Client: Which surface of the target does this antibody Fv cover? The target is UPF0235 protein G4O13_00445 from Chloroflexota, possibly just one domain of it.

Target sequence: MSQKKATIQVHVQPGARSNELSWLEDGILRVKVTAPPRKGRANQALVALMAEVLGVPKSAVQIIRGTTGRRKLLAIQGLDSGELKKRLSVVEAGK

Starting design: VH: QVQLKQSGPGLVQPSQSLSITCTVSGFSLTSYVDHWVRQSPGKGLEWLGVIWSSGLISYNTPFTSRLSINKDNSKSQVFFKMNSLQSNDTAIYYCARQDDDSKGVFDYWGQGTLVTVSA VL: DILLTQSPVILSVSPGERVSFSCRASQSIDNDLHWYQQRTNGSPRLLIKYASTLQSGIPSRFSGSGSGTDFTLSINSVESEDIADYYCQQSDSGPLTFGAGTKLELK

Modelled complex:
């Protein structure tokens, strides 16, 4: 059976005072994490936060591009793009 | 026995800050999501923001610049602070728990904290 | 923001009558519509989640129906303890929003 899949572009800010999500322009999601920017810690925190907000297991969230950079492309298994957008709609616009 | 108990009522002068502590029992803040909602004569029930079990925070857009939500999991406390209050911020402020396995459904509410901002 | 319009503003009924509360959404929200009761001096109490699912501990005289934009809460035989305000709330899209409420009173 085909599984639903969606992608989202994120910008990760490690070492922040708090974990936060906000929208940037052009559909880029800014993700602040308290985790430091080393040894995959920020990537692990990003995956955990996205899984919680989206209501999917951590294994459903994969970084498919930009593993070492702050701009990343995530693939989300089990959701289509409409479902992804709805589940993130509680996130405020960033400025 | 799920309970959310809020700190007492307040009379607030214009431009001052509001602080409310929501102390929870019967569940863990590491497992449940906590929301804040206020109720006023002018705007009715208004969703203010959320703090997820991970500590992730999101605010309703009009309140972003003056609202701060934090928690201490070990004390079972959620802290709500709103700055720069004006008379139209007079309301009953509630903390509410999100129902397990739901999104945005509030199964238990605190008793409410009446906040009056003097004219 | 999704606007929820509740009607009527006030319902006046006699004990034992059937009553229905209407909630209309400004766009389709599938079944992401929830109902709360609030008695005088009380906090909101969850009655119905996802349009039609009765919350545990809520009397079976309460029921909900609808999907998309039109939703109904019903009490099939009103009791005096049901005097309260009733609110619908959507969780389809942020920000989460509530209707303005319908007051139930007894004649």
């Amino acid at each position: 059976m085909s599984q639903k899949k969606a992608t989202i572009q994120v910008h990760v800010q490690p070492g922040a005072r708090s974990n936060e999500l906000s929208w940037l322009e052009d559909g880029i999601l800014r993700v602040k994490v308290t985790a430091p920017p080393r040894k995959g810690r920020a990537n692990q925190a990003l995956v955990a936060l996205m899984a919680e907000v989206l209501g999917v297991p951590k294994s459903a969230v994969q970084i498919i591009r930009g593993t070492t950079g702050r701009r990343k492309l995530l693939a989300i298994q089990g959701l289509d793009s409409g479902e992804l957008k709805k589940r993130l709609s509680v996130v405020e616009a960033g400025k | 026995q799920v309970q959310l108990k809020q700190s007492g009522p307040g009379l607030v002068q214009p431009s001052q800050s509001l602080s409310i502590t929501c102390t929870v029992s019967g569940f863990s803040l590491t497992s449940y999501v906590d929301h804040w909602v206020r109720q006023s004569p002018g705007k009715g029930l208004e969703w203010l923001g959320v703090i997820w079990s991970s500590g992730l925070i999101s605010y309703n857009t009009p309140f972003t610049s003056r609202l701060s939500i934090n928690k201490d999991n070990s004390k079972s406390q959620v802290f709500f602070k709103m700055n720069s209050l004006q008379s139209n911020d007079t309301a009953i402020y509630y903390c509410a728990r999100q129902d397990d396995d739901s999104k945005g459904v509030f199964d238990y509410w605190g008793q409410g904290t009446l906040v009056t901002v003097s004219a | 923001d999704i606007l929820l319009t509740q009607s009527p503003v006030i319902l006046s009924v006699s004990p034992g009558e059937r009553v229905s509360f209407s909630c209309r959404a400004s766009q389709s929200i599938d079944n992401d519509l929830h109902w709360y009761q609030q008695r005088t001096n009380g906090s909101p109490r969850l009655l119905i989640k996802y349009a039609s699912t009765l919350q545990s501990g809520i009397p079976s005289r309460f029921s909900g129906s609808g999907s998309g934009t039109d939703f109904t809460l019903s009490i099939n035989s009103v009791e005096s303890e049901d005097i309260a305000d009733y609110y619908c709330q959507q969780s389809d899209s942020g920000p989460l929003t509530f209707g303005a409420g319908t007051k139930l009173e007894l004649k």

Consultant: It covers the target's N19 to L21, where a loop enters a strand, the helical residues E52 and V53, and the stretch from K86 to E92, where a helix ends in a loop. Numbering is sequential along each chain. All structures and outcomes here are computed, and none is measured experimentally. Each step is compared with the template, the best design so far.

Client: What does light-chain G94D do? This CDR-L3 glycine hydrogen-bonds through its backbone to the target's S89.

Consultant: The predicted effect is negative, and no reliable binding arrangement emerges. A side chain may be hard to fit where the backbone approaches the target so closely.

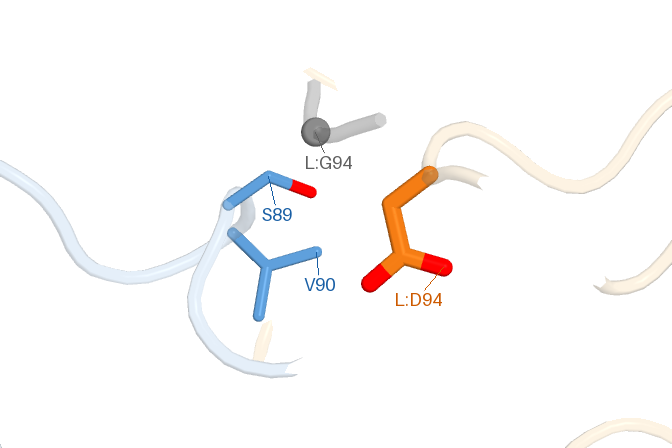
Light-chain G94D is shown near target S89 and V90, with the old residue gray, the new orange and the target blue. Only one of the repeated predictions is pictured each time, with dashes for its possible hydrogen bonds; the text counts only contacts that most of the models share.

Client: And light-chain D30Y, in CDR-L1? The aspartate forms a salt bridge with target K86.

Consultant: It comes out behind in the prediction, with the antibody's placement uncertain. Neutral tyrosine cannot supply the charge pairing, which is the likely cost.

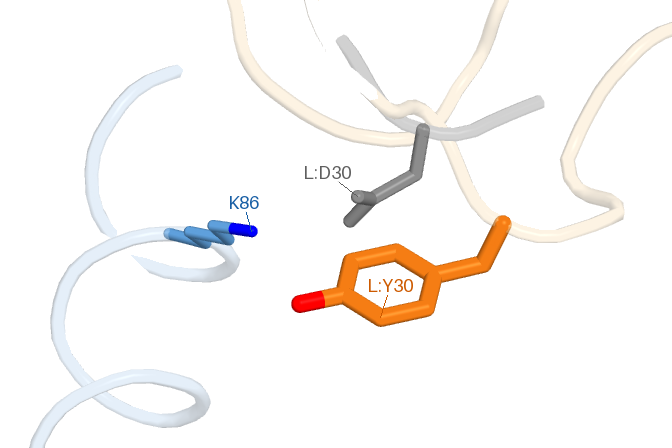
Light-chain D30Y is shown beside target K86.

Client: Heavy-chain I57, in CDR-H2, shares a backbone-to-backbone hydrogen bond with target N19. What about I57F?

Consultant: That is predicted to be damaging, and the complex is left poorly defined. The bond needs no particular side chain, but a change of shape could disturb the loop presenting it.

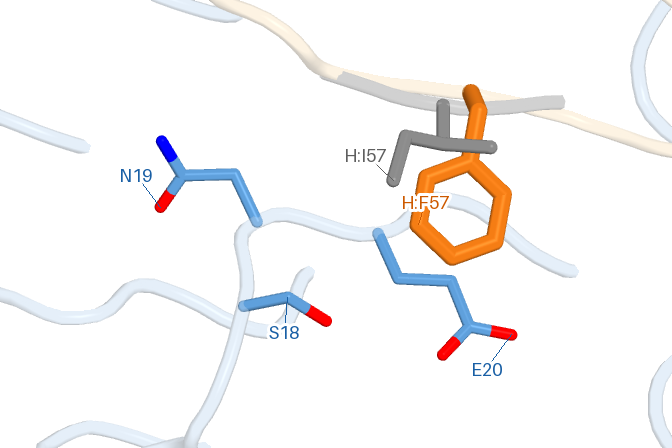
Heavy-chain I57F is shown near target S18, N19 and E20.

Client: Does heavy-chain Y59I matter, when this CDR-H2 tyrosine only grazes target E92?

Consultant: Yes, the predicted effect is negative. There is no dependable model of the new contacts, and so light a touch does not explain the loss.

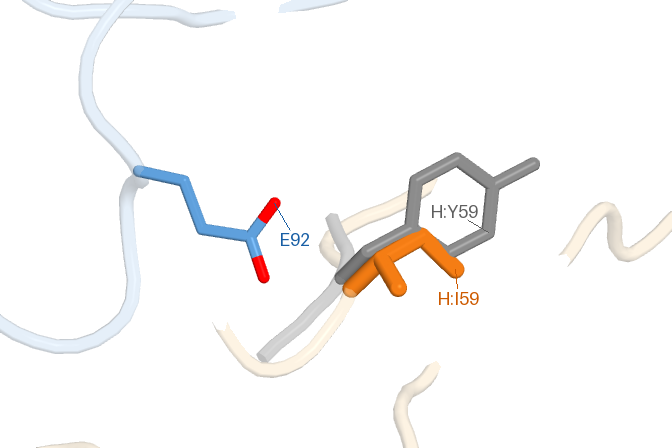
Heavy-chain Y59I is shown beside target E92.

Client: How does heavy-chain S54N fare? Both the backbone and the hydroxyl of this CDR-H2 serine hydrogen-bond to target E52.

Consultant: It falls behind in the prediction, without a convincing bound arrangement. Asparagine can donate hydrogen bonds too, but its longer side chain probably fits the spacing less well.

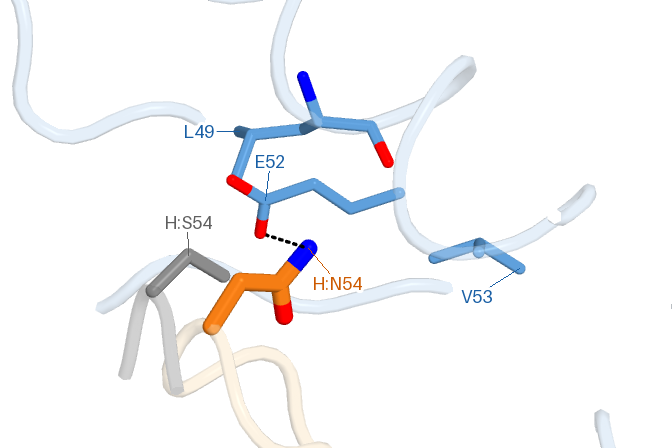
Heavy-chain S54N is shown near target L49, E52 and V53.

Client: What happens with heavy-chain G104Y, where the CDR-H3 glycine has no consistent contact with the target?

Consultant: The substitution is predicted to be advantageous and enters the template. Tyrosine hydrogen-bonds to the backbone of target R87 and rests against V90. Heavy-chain W47 now also meets V90, and heavy-chain K103 reaches target G55. The ring plausibly fills empty space beside a hydrophobic residue while its hydroxyl finds a polar partner.

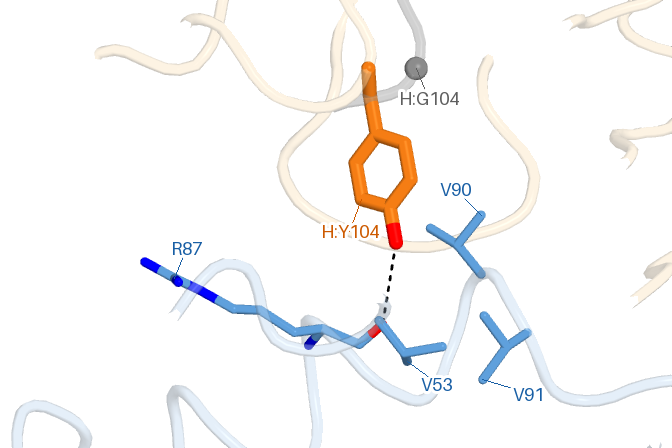
Heavy-chain G104Y is shown among target V53, R87, V90 and V91.

Client: And heavy-chain S54N on this template? The serine still bonds to target E52, and its backbone also bonds to N19.

Consultant: Here the predicted effect is strongly negative, again with no trustworthy placement. The result on both backgrounds suggests that this polar site needs serine's compact shape.

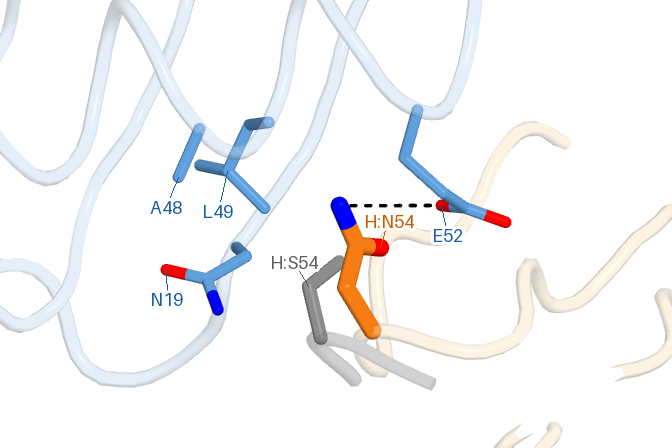
Heavy-chain S54N is shown near target N19, A48, L49 and E52.

Client: Heavy-chain L56, in CDR-H2, nestles against target N19, E20, L21 and L49. What does L56W do?

Consultant: It comes out far behind in the prediction, and the binding mode becomes unclear. Leucine seems to fill this partly hydrophobic niche already, leaving too little room for an indole.

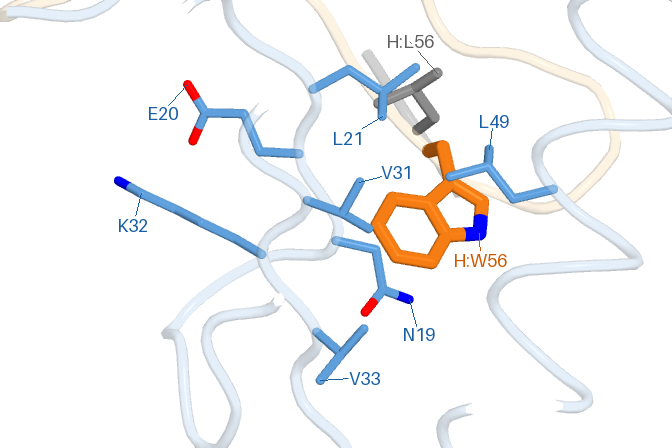
Heavy-chain L56W is shown with target N19, E20, L21, V31, K32, V33 and L49.

Client: What about light-chain S93N? That CDR-L3 serine just brushes target K86, S89 and V90.

Consultant: The predicted effect is positive, so N93 is carried forward. The asparagine only skims S89, and the contacts do not account for the gain.

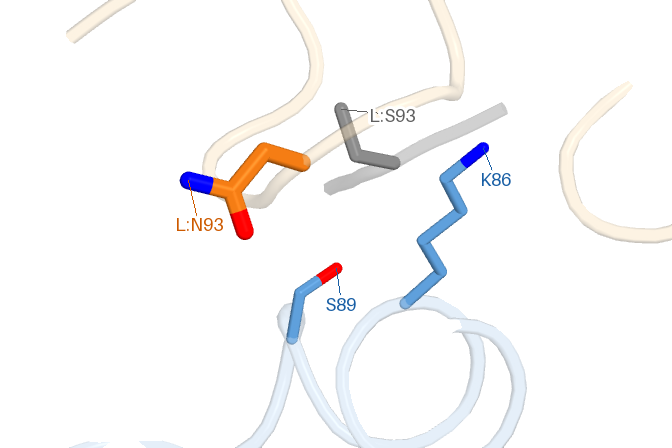
Light-chain S93N is shown near target K86 and S89.

Client: Heavy-chain S58, in CDR-H2, hydrogen-bonds to the backbone of target V90. How does S58R do?

Consultant: It is predicted to be very damaging, and no credible complex results. Arginine is probably too long to replace a small hydroxyl tucked against the target's main chain.

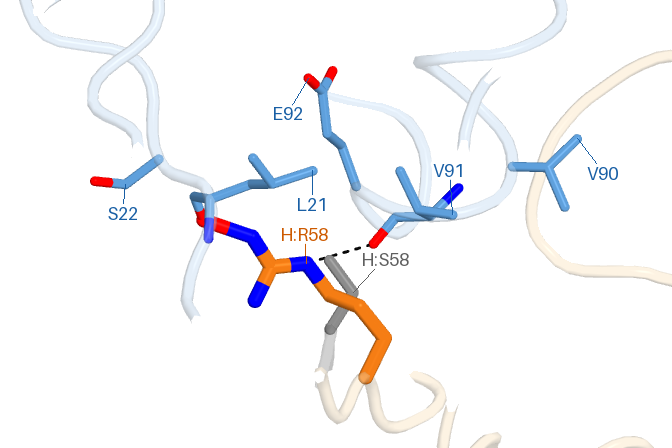
Heavy-chain S58R is shown with target L21, S22, V90, V91 and E92.

Client: And heavy-chain Y104K, replacing the tyrosine that touches target V90 and bonds to the R87 backbone?

Consultant: Lysine comes out behind in the prediction. It keeps contact with V90 but loses the hydrogen bond. A flexible cation likely suits this spot less than a ring does, especially near the target's positive K86 and R87.

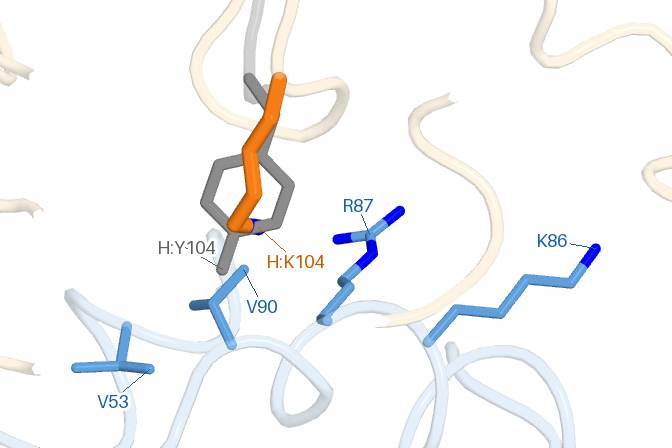
Heavy-chain Y104K is shown among target V53, K86, R87 and V90.

Client: What does light-chain G94R do to the position whose backbone bonds to target S89?

Consultant: The predicted effect is sharply negative. Yet arginine has a backbone bond with S89, hydrogen-bonds to the V91 backbone, and lies against target W23, S89, V91 and E92. Meanwhile, light-chain D92 loses its packing against K86. Making room for a side chain may distort the loop, so added contacts need not mean a better design.

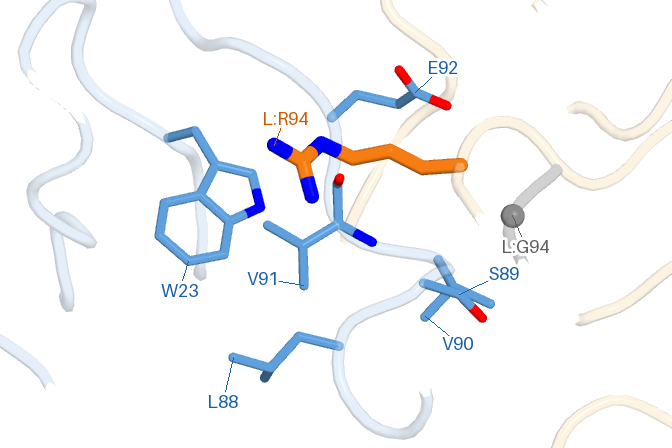
Light-chain G94R is shown with target W23 and L88 through E92.

Client: And light-chain G94D on the current template, where glycine still makes that S89 bond?

Consultant: It lands far behind in the prediction, with no secure placement. Since both charges fare poorly, the likelier requirement is glycine's small size or backbone freedom.

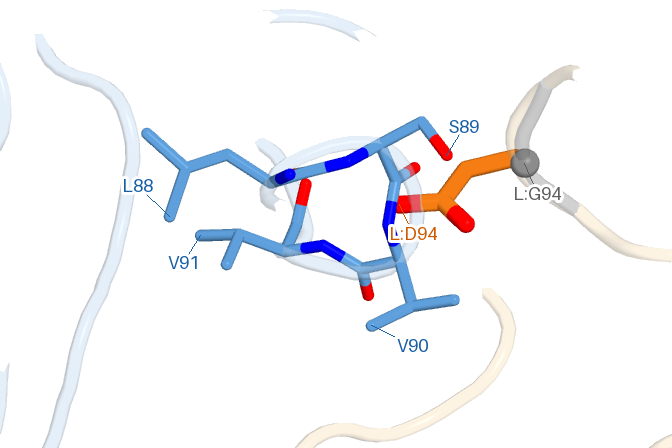
Light-chain G94D, laid onto the earlier design's pose, is shown near target L88 through V91.

Client: In this template, heavy-chain I57 has no persistent target contact. What about I57P?

Consultant: Proline is predicted to be damaging. It makes no lasting contact either, and neighboring heavy-chain S58 loses its bond to the V90 backbone. Taken with I57F, this suggests that isoleucine helps maintain the loop's shape.

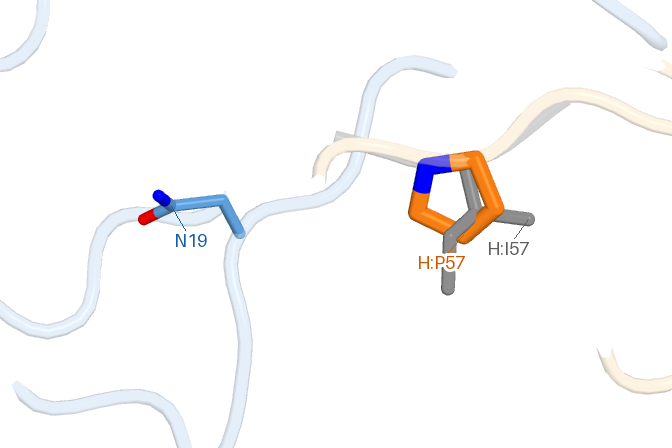
Heavy-chain I57P is shown near target N19.

Client: Heavy-chain S53, in CDR-H2, bonds to target E52 through both backbone and hydroxyl. How does S53D fare?

Consultant: Its predicted effect is heavily negative. The backbone bond survives and aspartate touches E52, but the side-chain bond is gone. Two carboxylates now sit close together and presumably repel.

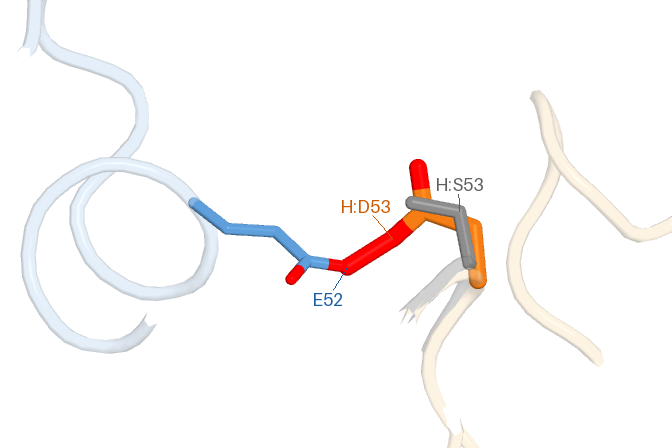
Heavy-chain S53D is shown beside target E52.

Client: What about heavy-chain S58G, removing the hydroxyl that bonds to the target's V90 backbone?

Consultant: Glycine comes out behind in the prediction, retaining only faint contact with V90. With arginine also unfavorable, the position appears to need both small size and a hydrogen-bonding group.

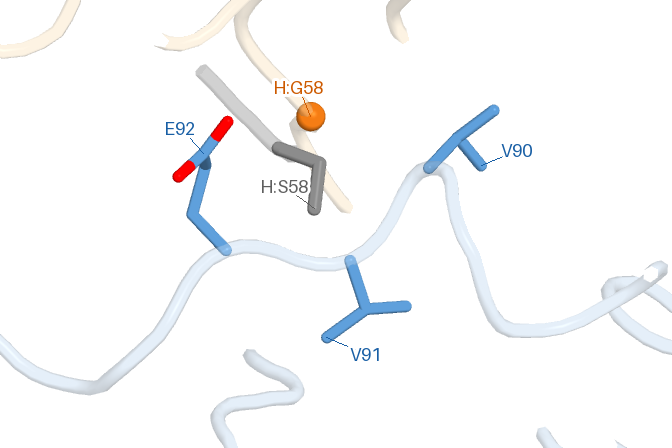
Heavy-chain S58G is shown near target V90, V91 and E92.

Client: And heavy-chain S53P, at the serine that hydrogen-bonds to target E52?

Consultant: It is predicted to be highly advantageous and becomes the template. Proline gives up the hydrogen bonds and simply presses against E52, while heavy-chain S54 keeps its own bonds to that glutamate. Heavy-chain K103 also ends up near the like-charged target R87. The contacts alone do not explain the gain. Proline may hold the loop in a suitable shape, without the repulsion that aspartate brings.

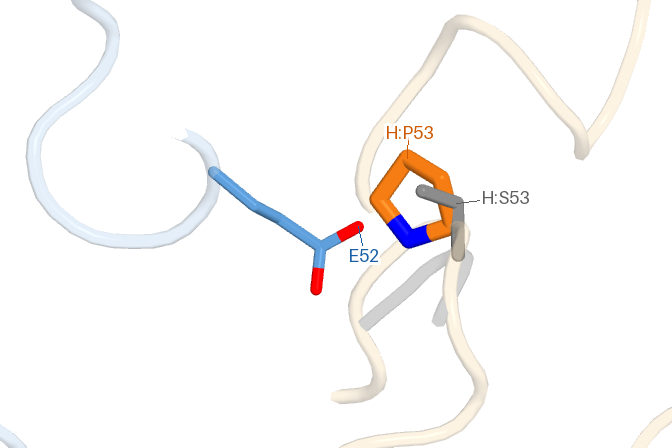
Heavy-chain S53P is shown beside target E52.

Client: Which design is best overall?

Consultant: The one combining heavy-chain S53P and G104Y with light-chain S93N. It comes out far ahead of the start in the prediction, and its interface is modelled with confidence.

Final design: VH: QVQLKQSGPGLVQPSQSLSITCTVSGFSLTSYVDHWVRQSPGKGLEWLGVIWPSGLISYNTPFTSRLSINKDNSKSQVFFKMNSLQSNDTAIYYCARQDDDSKYVFDYWGQGTLVTVSA VL: DILLTQSPVILSVSPGERVSFSCRASQSIDNDLHWYQQRTNGSPRLLIKYASTLQSGIPSRFSGSGSGTDFTLSINSVESEDIADYYCQQSDNGPLTFGAGTKLELK

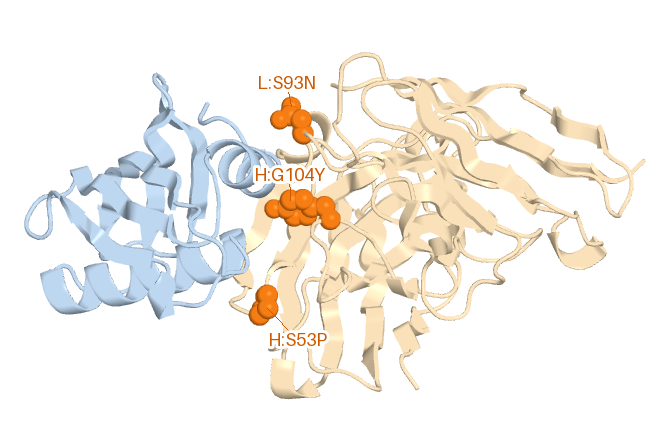
The whole final complex is shown with the target pale blue, the binder pale orange and the substituted side chains as orange spheres.

Client: So what does this target want from a binder?

Consultant: The predictions favor hydrophobic cover for target V90, supplied by heavy-chain W47, W52 and Y104 and light-chain L96. Hydrogen bonds surround that patch: heavy-chain Y104 and S58 reach the backbones of R87 and V90, heavy-chain Y59 and T64 reach E92, and light-chain G94 reaches S89.

At target E52, they favor a small donor, heavy-chain S54, beside a rigid, neutral P53. Target N19 to L21 suits a medium-sized aliphatic residue, heavy-chain L56. Target K86 pairs with acidic light-chain D30, D32 and D92, though only D30 is probed by substitution. Light-chain N93 and heavy-chain I57 and Y59 are also preferred, for less clear reasons.

The predictions disfavor a negative charge facing E52, loss of the acid at light-chain 30, and lysine at heavy-chain 104. They also argue against extra bulk at heavy-chain 54, 56 and 58, removal of the S58 hydroxyl, and replacement of light-chain G94.